# Fitting a nanobody to nucleoside 2-deoxyribosyltransferase

How does a binder grip a surface where aromatic rings, charged side chains and exposed backbone lie close together? This site on nucleoside 2-deoxyribosyltransferase poses that problem to a 116-residue nanobody: covering nonpolar surface usually pays, while stripping water from a polar group is costly unless a partner replaces it.

All structures and effects here come from comparing computed models, not from measurement. Residues are numbered sequentially along each chain, without an antibody numbering scheme.

Target: MAIIYIAGPMTGLKDFNRDSFYLAELALKEQGHEVRNPACLPTDWTRYEDYVEVSLVMLGQCEAAVFLPGSDKSKGAQIEKDLAERSGIPDHSQLLADVWDALNVAYIANKGVA

Starting nanobody: QVQLVESGGGLVQPGGRLRLSCAASGFTFDDFEIQWYRQSPGTERELVAAIYDDDDDADYGDSVKGRFTISRDNAKTTVYLEMNSLKPEDTATYYCSAAQYMIEYWGRGTQVTVSS

Each step mutates the template, meaning the best design so far.

## Step 1: E33M

The binder's Glu33, in CDR1, hydrogen-bonds to the target's Thr11 and Lys75 backbone. Would E33M improve predicted binding?

Yes, greatly, and the mutant becomes the template. Met33 rests against Thr11, and the binder's Gln35 and Tyr101 gain hydrogen bonds to target Gly12 and Thr11, although several CDR1 contacts disappear. An uncharged side chain may settle more easily against this loop.

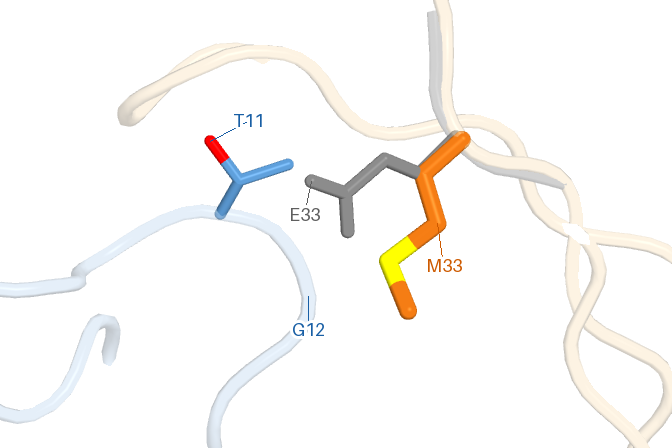
E33M near target Thr11 and Gly12, with the old binder laid onto the new pose, the old side chain gray, the new orange and target residues blue. These views use one predicted model apiece and draw its polar contacts as dashes; the description keeps to bonds found in a majority of the models.

## Step 2: I103V and Y105D

In CDR3, Ile103 lies against target Thr46, Arg47, Tyr48 and Tyr51, while Tyr105 grazes Thr46. Does I103V with Y105D impair modelled binding?

Yes, severely. No reliable pose emerges, and neither mutation can be blamed alone.

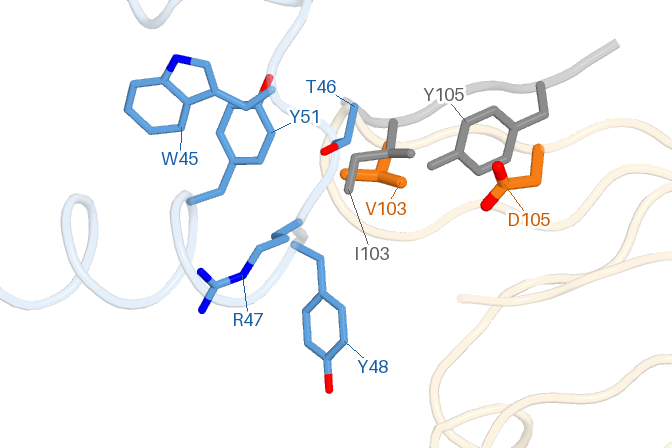
I103V and Y105D beside target Trp45, Thr46, Arg47, Tyr48 and Tyr51.

## Step 3: E104Y

Glu104 of CDR3 touches target Phe16. What is expected of E104Y?

Binding is likely much weaker than the template's. Tyr104 still meets Phe16, but CDR1 gains contacts with target Tyr48 and Lys75 while Met33 leaves Thr11. The bulky ring may disturb how the binder sits.

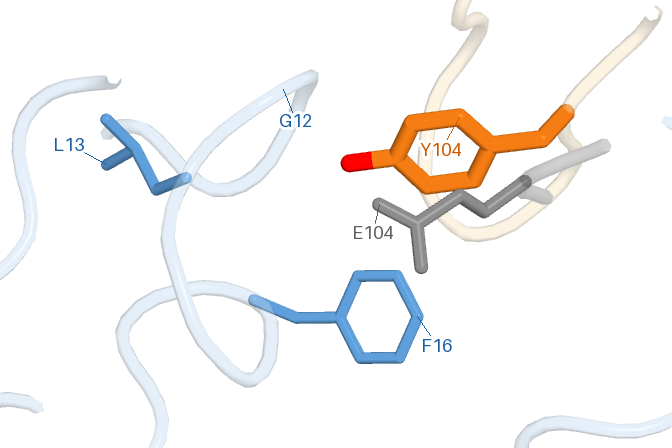
E104Y beside target Gly12, Leu13 and Phe16.

## Step 4: A99L

Ala99 of CDR3 just reaches target Thr11 and Gly12. Is it true that A99L changes predicted binding very little?

No, it deteriorates sharply. Leucine gains no real contact, the pose shifts, and the binder's Met33 and Gln35 lose their links to those two residues. There is probably little room here.

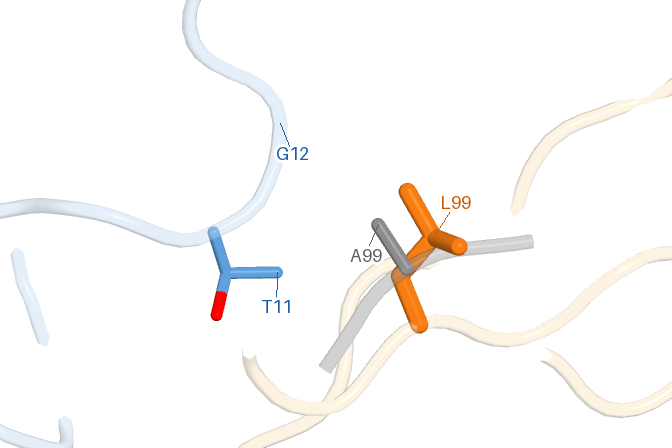
A99L beside target Thr11 and Gly12.

## Step 5: Q100A

Gln100 of CDR3 leans on target Tyr48. Would Q100A make a better template?

No, the prediction is a large setback, with no dependable pose. Alanine may cover too little of the ring.

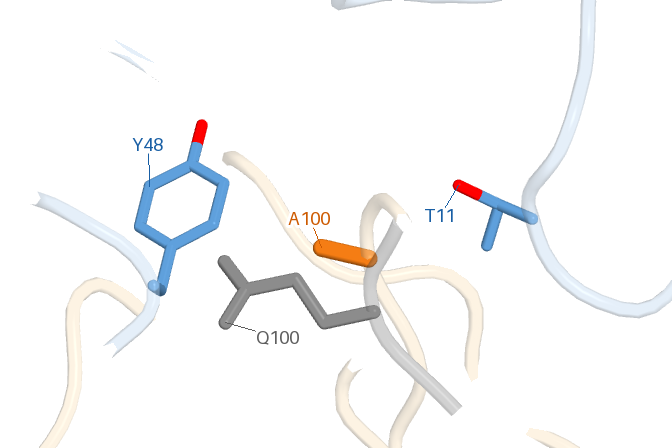
Q100A beside target Thr11 and Tyr48.

## Step 6: M102V

Met102 of CDR3 nestles among target Met10, Phe16, Leu41 and Tyr51. Does M102V impair binding?

No, predicted binding is about intact, though the template keeps methionine. Valine trades Leu41 for target Thr43 and retains the other partners, suggesting that this hydrophobic patch accepts more than one nonpolar shape.

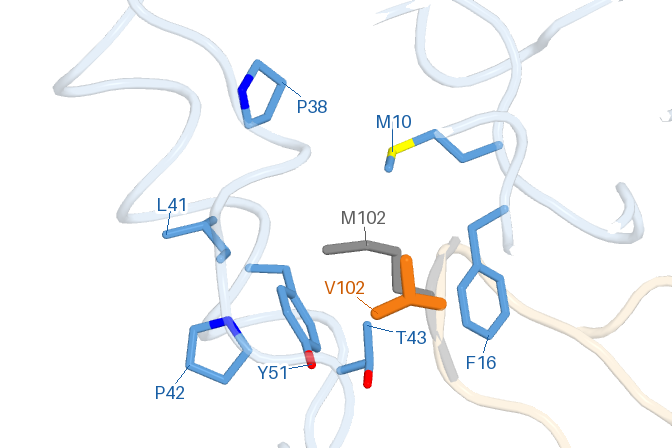
M102V among target Met10, Phe16, Leu41, Thr43 and Tyr51.

## Step 7: Q100V

Q100V puts a branched, nonpolar side chain where the binder's glutamine meets target Tyr48. How is binding expected to compare?

It is likely far weaker, and the model cannot place the binder with confidence. Glutamine's reach or polar tip may matter more than hydrophobicity.

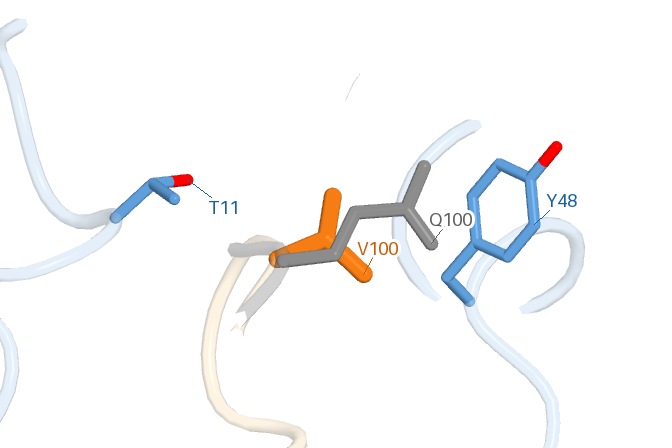
Q100V beside target Thr11 and Tyr48.

## Step 8: M33L and Q100A

The binder's Met33 touches target Thr11, and its Gln100 touches target Tyr48. Is it true that M33L with Q100A makes little difference?

No, predicted binding falls steeply and the pose is uncertain. Q100A does this alone, so leucine's effect remains unknown.

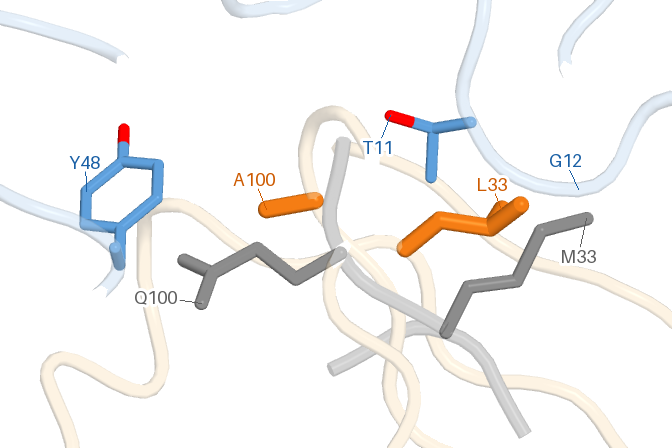
M33L and Q100A near target Thr11, Gly12 and Tyr48.

## Step 9: D55G and Q100A

Asp55 of CDR2 has no regular partner, whereas Gln100 contacts target Tyr48. Would D55G with Q100A improve on the template?

No, it is a predicted setback, though milder than Q100A alone. Ala100 reaches Tyr48, as does the binder's Asp31, and its Tyr105 hydrogen-bonds to the target's Thr46 backbone. Glycine makes no steady contact, so any compensation is probably indirect.

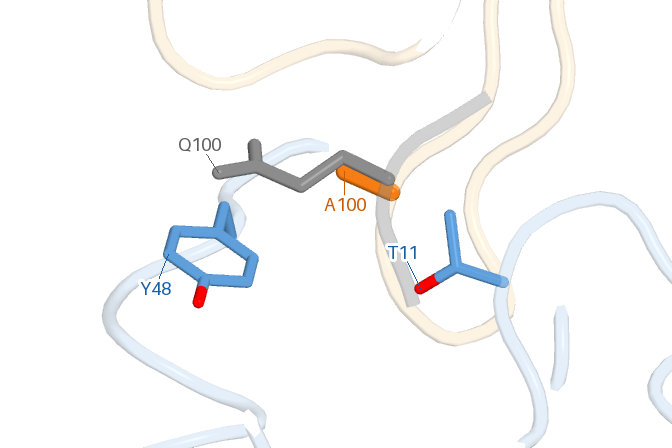
Q100A near target Thr11 and Tyr48.

## Step 10: F32Y and E104Q

Phe32 of CDR1 now lacks a lasting contact, while Glu104 of CDR3 rests on target Phe16. Does F32Y with E104Q impair binding?

No, predicted binding improves, and both mutations enter the template. Tyr32 remains unengaged and Gln104 keeps Phe16. The framework's Arg45 and Leu47 gain backbone hydrogen bonds to target Ala114 and Gly112. A neutral amide may suit the aromatic neighbour better than a carboxylate, but the two mutations' effects cannot be separated.

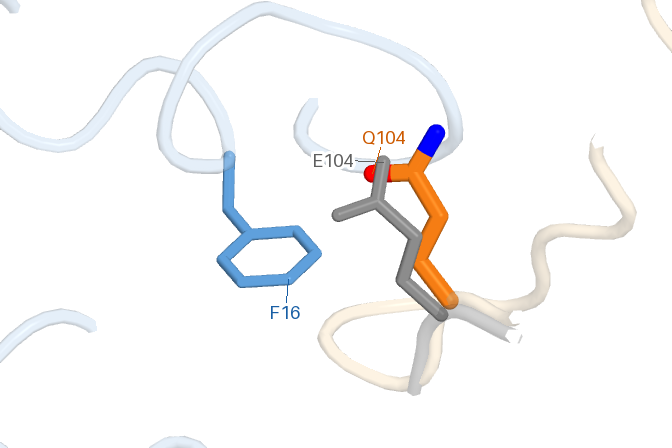
E104Q beside target Phe16.

## Step 11: D57E

Asp57 of CDR2 has no consistent target contact. What is the expected outcome of D57E?

Binding is likely comparable, and the template stays. Glutamate keeps the charge and likewise finds no partner.

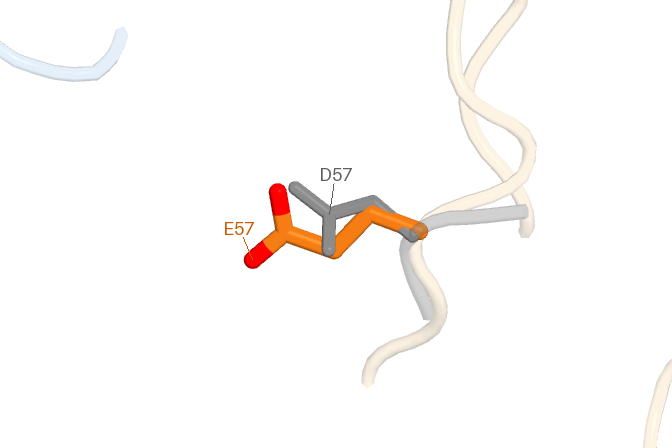
D57E, with no target residue near enough to draw.

## Step 12: I103M

The binder's Ile103 spans target Thr46, Arg47, Tyr48 and Tyr51. Is it true that I103M hardly affects modelled binding?

No, it worsens. Methionine keeps those partners and adds target Trp45, while the framework loses its hold on target Ala114. A flexible chain may fit less well than a stiff, branched one.

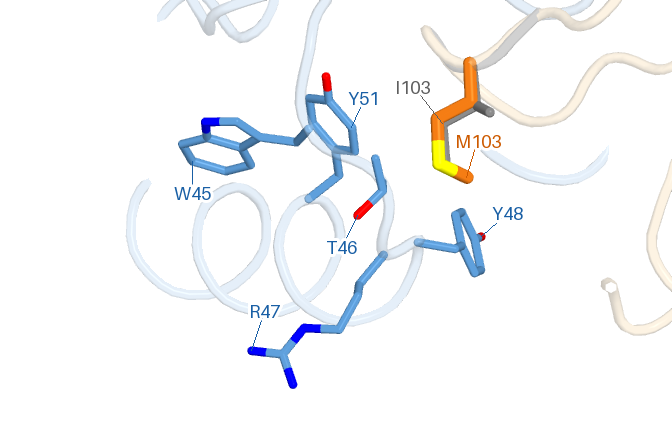
I103M against target Trp45, Thr46, Arg47, Tyr48 and Tyr51.

## Step 13: D53Y and I103V

Asp53 of CDR2 forms a salt bridge with target Lys75, and Ile103 covers the patch around target Tyr48. Would D53Y with I103V be an upgrade?

No, the prediction is a lateral move, and neither is kept. Tyr53 touches Lys75 without the salt bridge, and Val103 retains isoleucine's partners. Valine's apparent tolerance casts suspicion on Y105D in step 2, although the backgrounds differ.

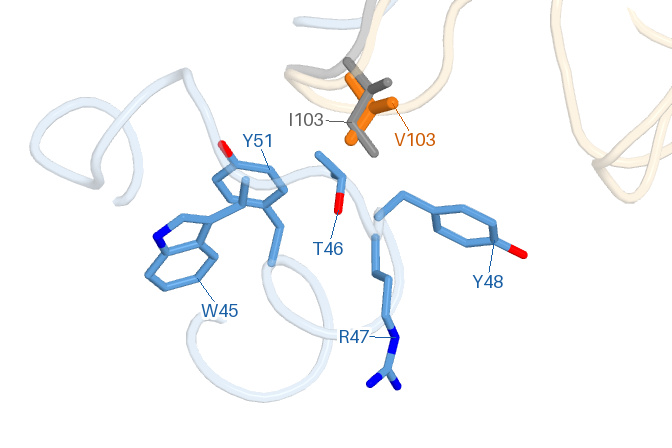
I103V against target Trp45, Thr46, Arg47, Tyr48 and Tyr51.

## Step 14: Y105V

The binder's Tyr105 only brushes target Thr46. Does Y105V impair predicted binding?

Yes, it does. Valine has no steady contact, and framework contacts with target Ala114 vanish. The ring may support CDR3's shape, since its direct contact seems too slight to explain the loss.

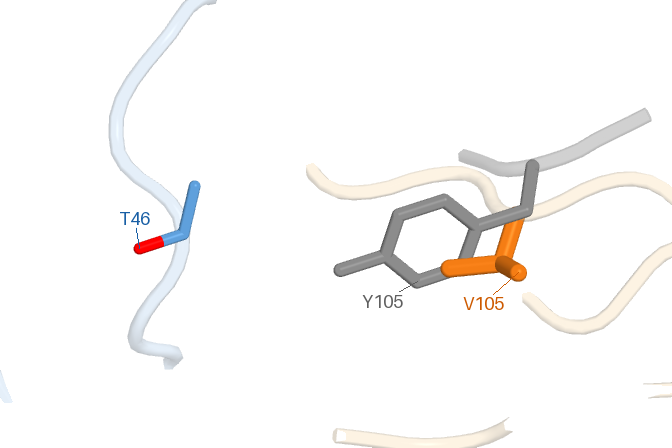
Y105V near target Thr46.

## Step 15: M33A

M33A trims the binder side chain that lies on target Thr11. What should be expected?

Binding is likely much impaired. Alanine scarcely reaches Thr11, and the framework again releases target Ala114. Removing the original charge is apparently insufficient without methionine's bulk.

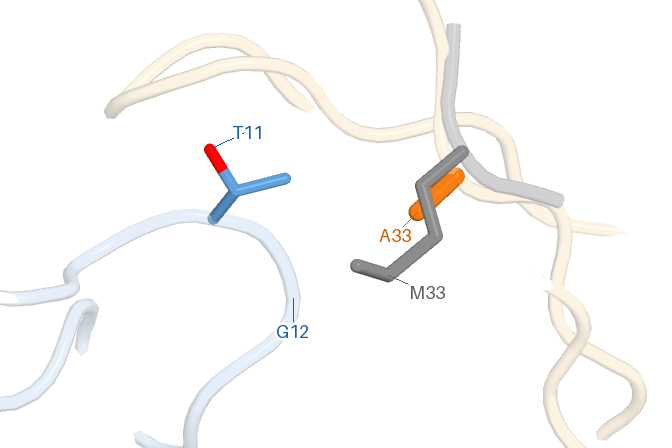
M33A beside target Thr11 and Gly12.

## Step 16: M33E

M33E restores the binder's original glutamate where methionine touches target Thr11. Is it true that this reversal matters little?

No, computed binding deteriorates greatly. Glu33 recovers its hydrogen bonds to target Thr11 and Lys75, but the binder's Gln35 and Tyr37 lose theirs to the target's Gly12 backbone. Glutamate seems to favor a poorer overall fit.

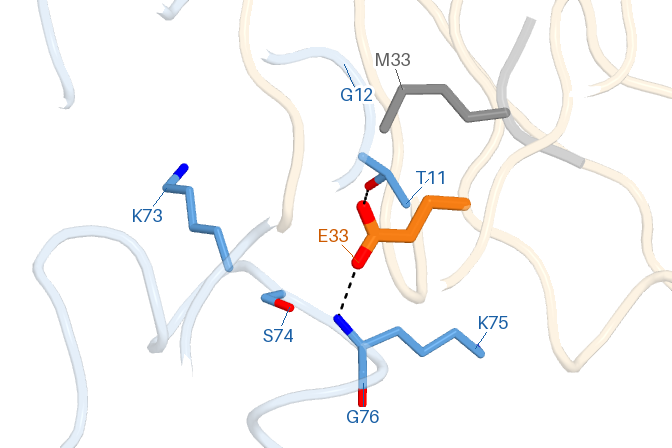
M33E near target Thr11, Gly12, Lys73 and Lys75.

## Step 17: D54S and Q104P

Asp54 of CDR2 makes a salt bridge to target Lys75, and Gln104 of CDR3 meets target Phe16. Would D54S with Q104P improve the template?

No, it is a major predicted setback, leaving no trustworthy pose. Proline could distort CDR3, the lost charge pair could matter, or both.

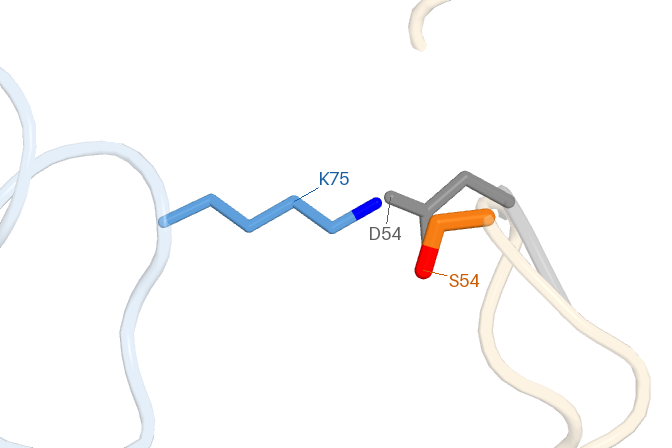
D54S near target Lys75, with the variant laid onto the earlier design's pose.

## Step 18: Y101H

Tyr101 of CDR3 contacts target Met10, Tyr48 and Tyr51, and hydrogen-bonds to target Ser55 and, through backbone, Thr11. Does Y101H impair binding?

No, predicted binding improves, and the mutation is kept. His101 retains Thr11, Tyr48 and Tyr51 but gives up Met10 and Ser55. The smaller ring may fit more comfortably, though the contacts do not explain the gain. Framework contacts with target Ala114 disappear here too, so their loss alone is a weak explanation for earlier setbacks.

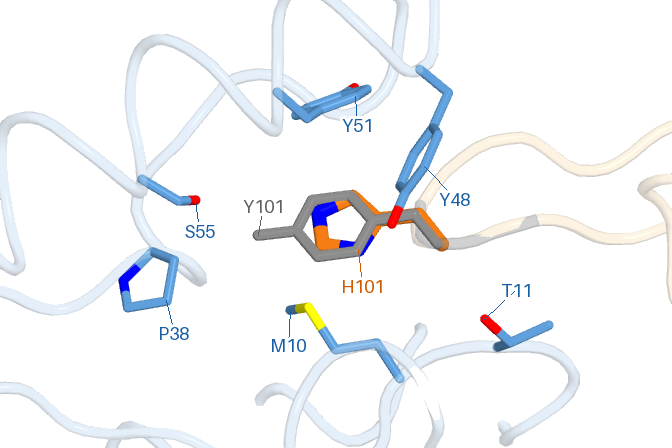
Y101H among target Met10, Thr11, Tyr48, Tyr51 and Ser55.

## Step 19: D54E and A99R

The binder's Asp54 now only skims target Lys75, as its Ala99 does target Thr11 and Gly12. What is expected of D54E with A99R?

Binding is likely far worse, with no convincing pose. Crowding by arginine would agree with A99L, but D54E may contribute.

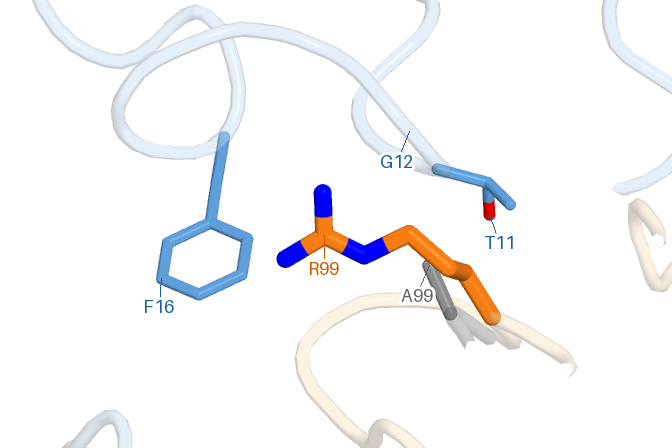
A99R near target Thr11, Gly12 and Phe16.

## Which design comes out best?

The template from step 18, carrying F32Y, E33M, Y101H and E104Q, is predicted to bind far better than the starting nanobody, with a confidently modelled interface.

Final nanobody: QVQLVESGGGLVQPGGRLRLSCAASGFTFDDYMIQWYRQSPGTERELVAAIYDDDDDADYGDSVKGRFTISRDNAKTTVYLEMNSLKPEDTATYYCSAAQHMIQYWGRGTQVTVSS

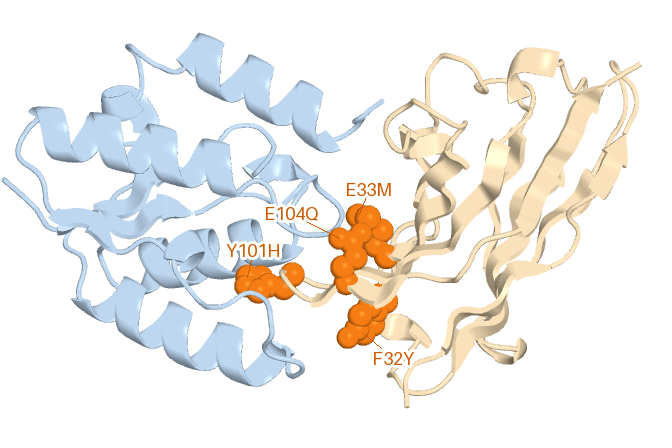
The final complex, with the target pale blue, the binder pale orange and side chains that differ from the start as orange spheres.

## What does this target want from a binder?

The predictions favor a CDR3 that covers the target's Phe16, Tyr48 and Tyr51. On the binder, that means glutamine at 100, histidine over tyrosine at 101, nonpolar methionine or valine at 102, and branched isoleucine, or perhaps valine, at 103. Neutral Gln104 is favored in company with Tyr32, and Tyr105 is worth keeping.

Against the target's Thr11 and Gly12, the models prefer the binder's long, uncharged Met33, a hydrogen bond from Gln35 and a small Ala99. The binder's Asp53 and Asp59 pair with target Lys75 and Lys111, though the Asp53 bridge appears replaceable.

The predictions argue against glutamate or alanine at binder position 33, bulk at 99, shorter side chains at 100, methionine at 103, tyrosine at 104 and valine at 105. Proline at 104 and aspartate at 105 are also suspect, although each appears only alongside another mutation.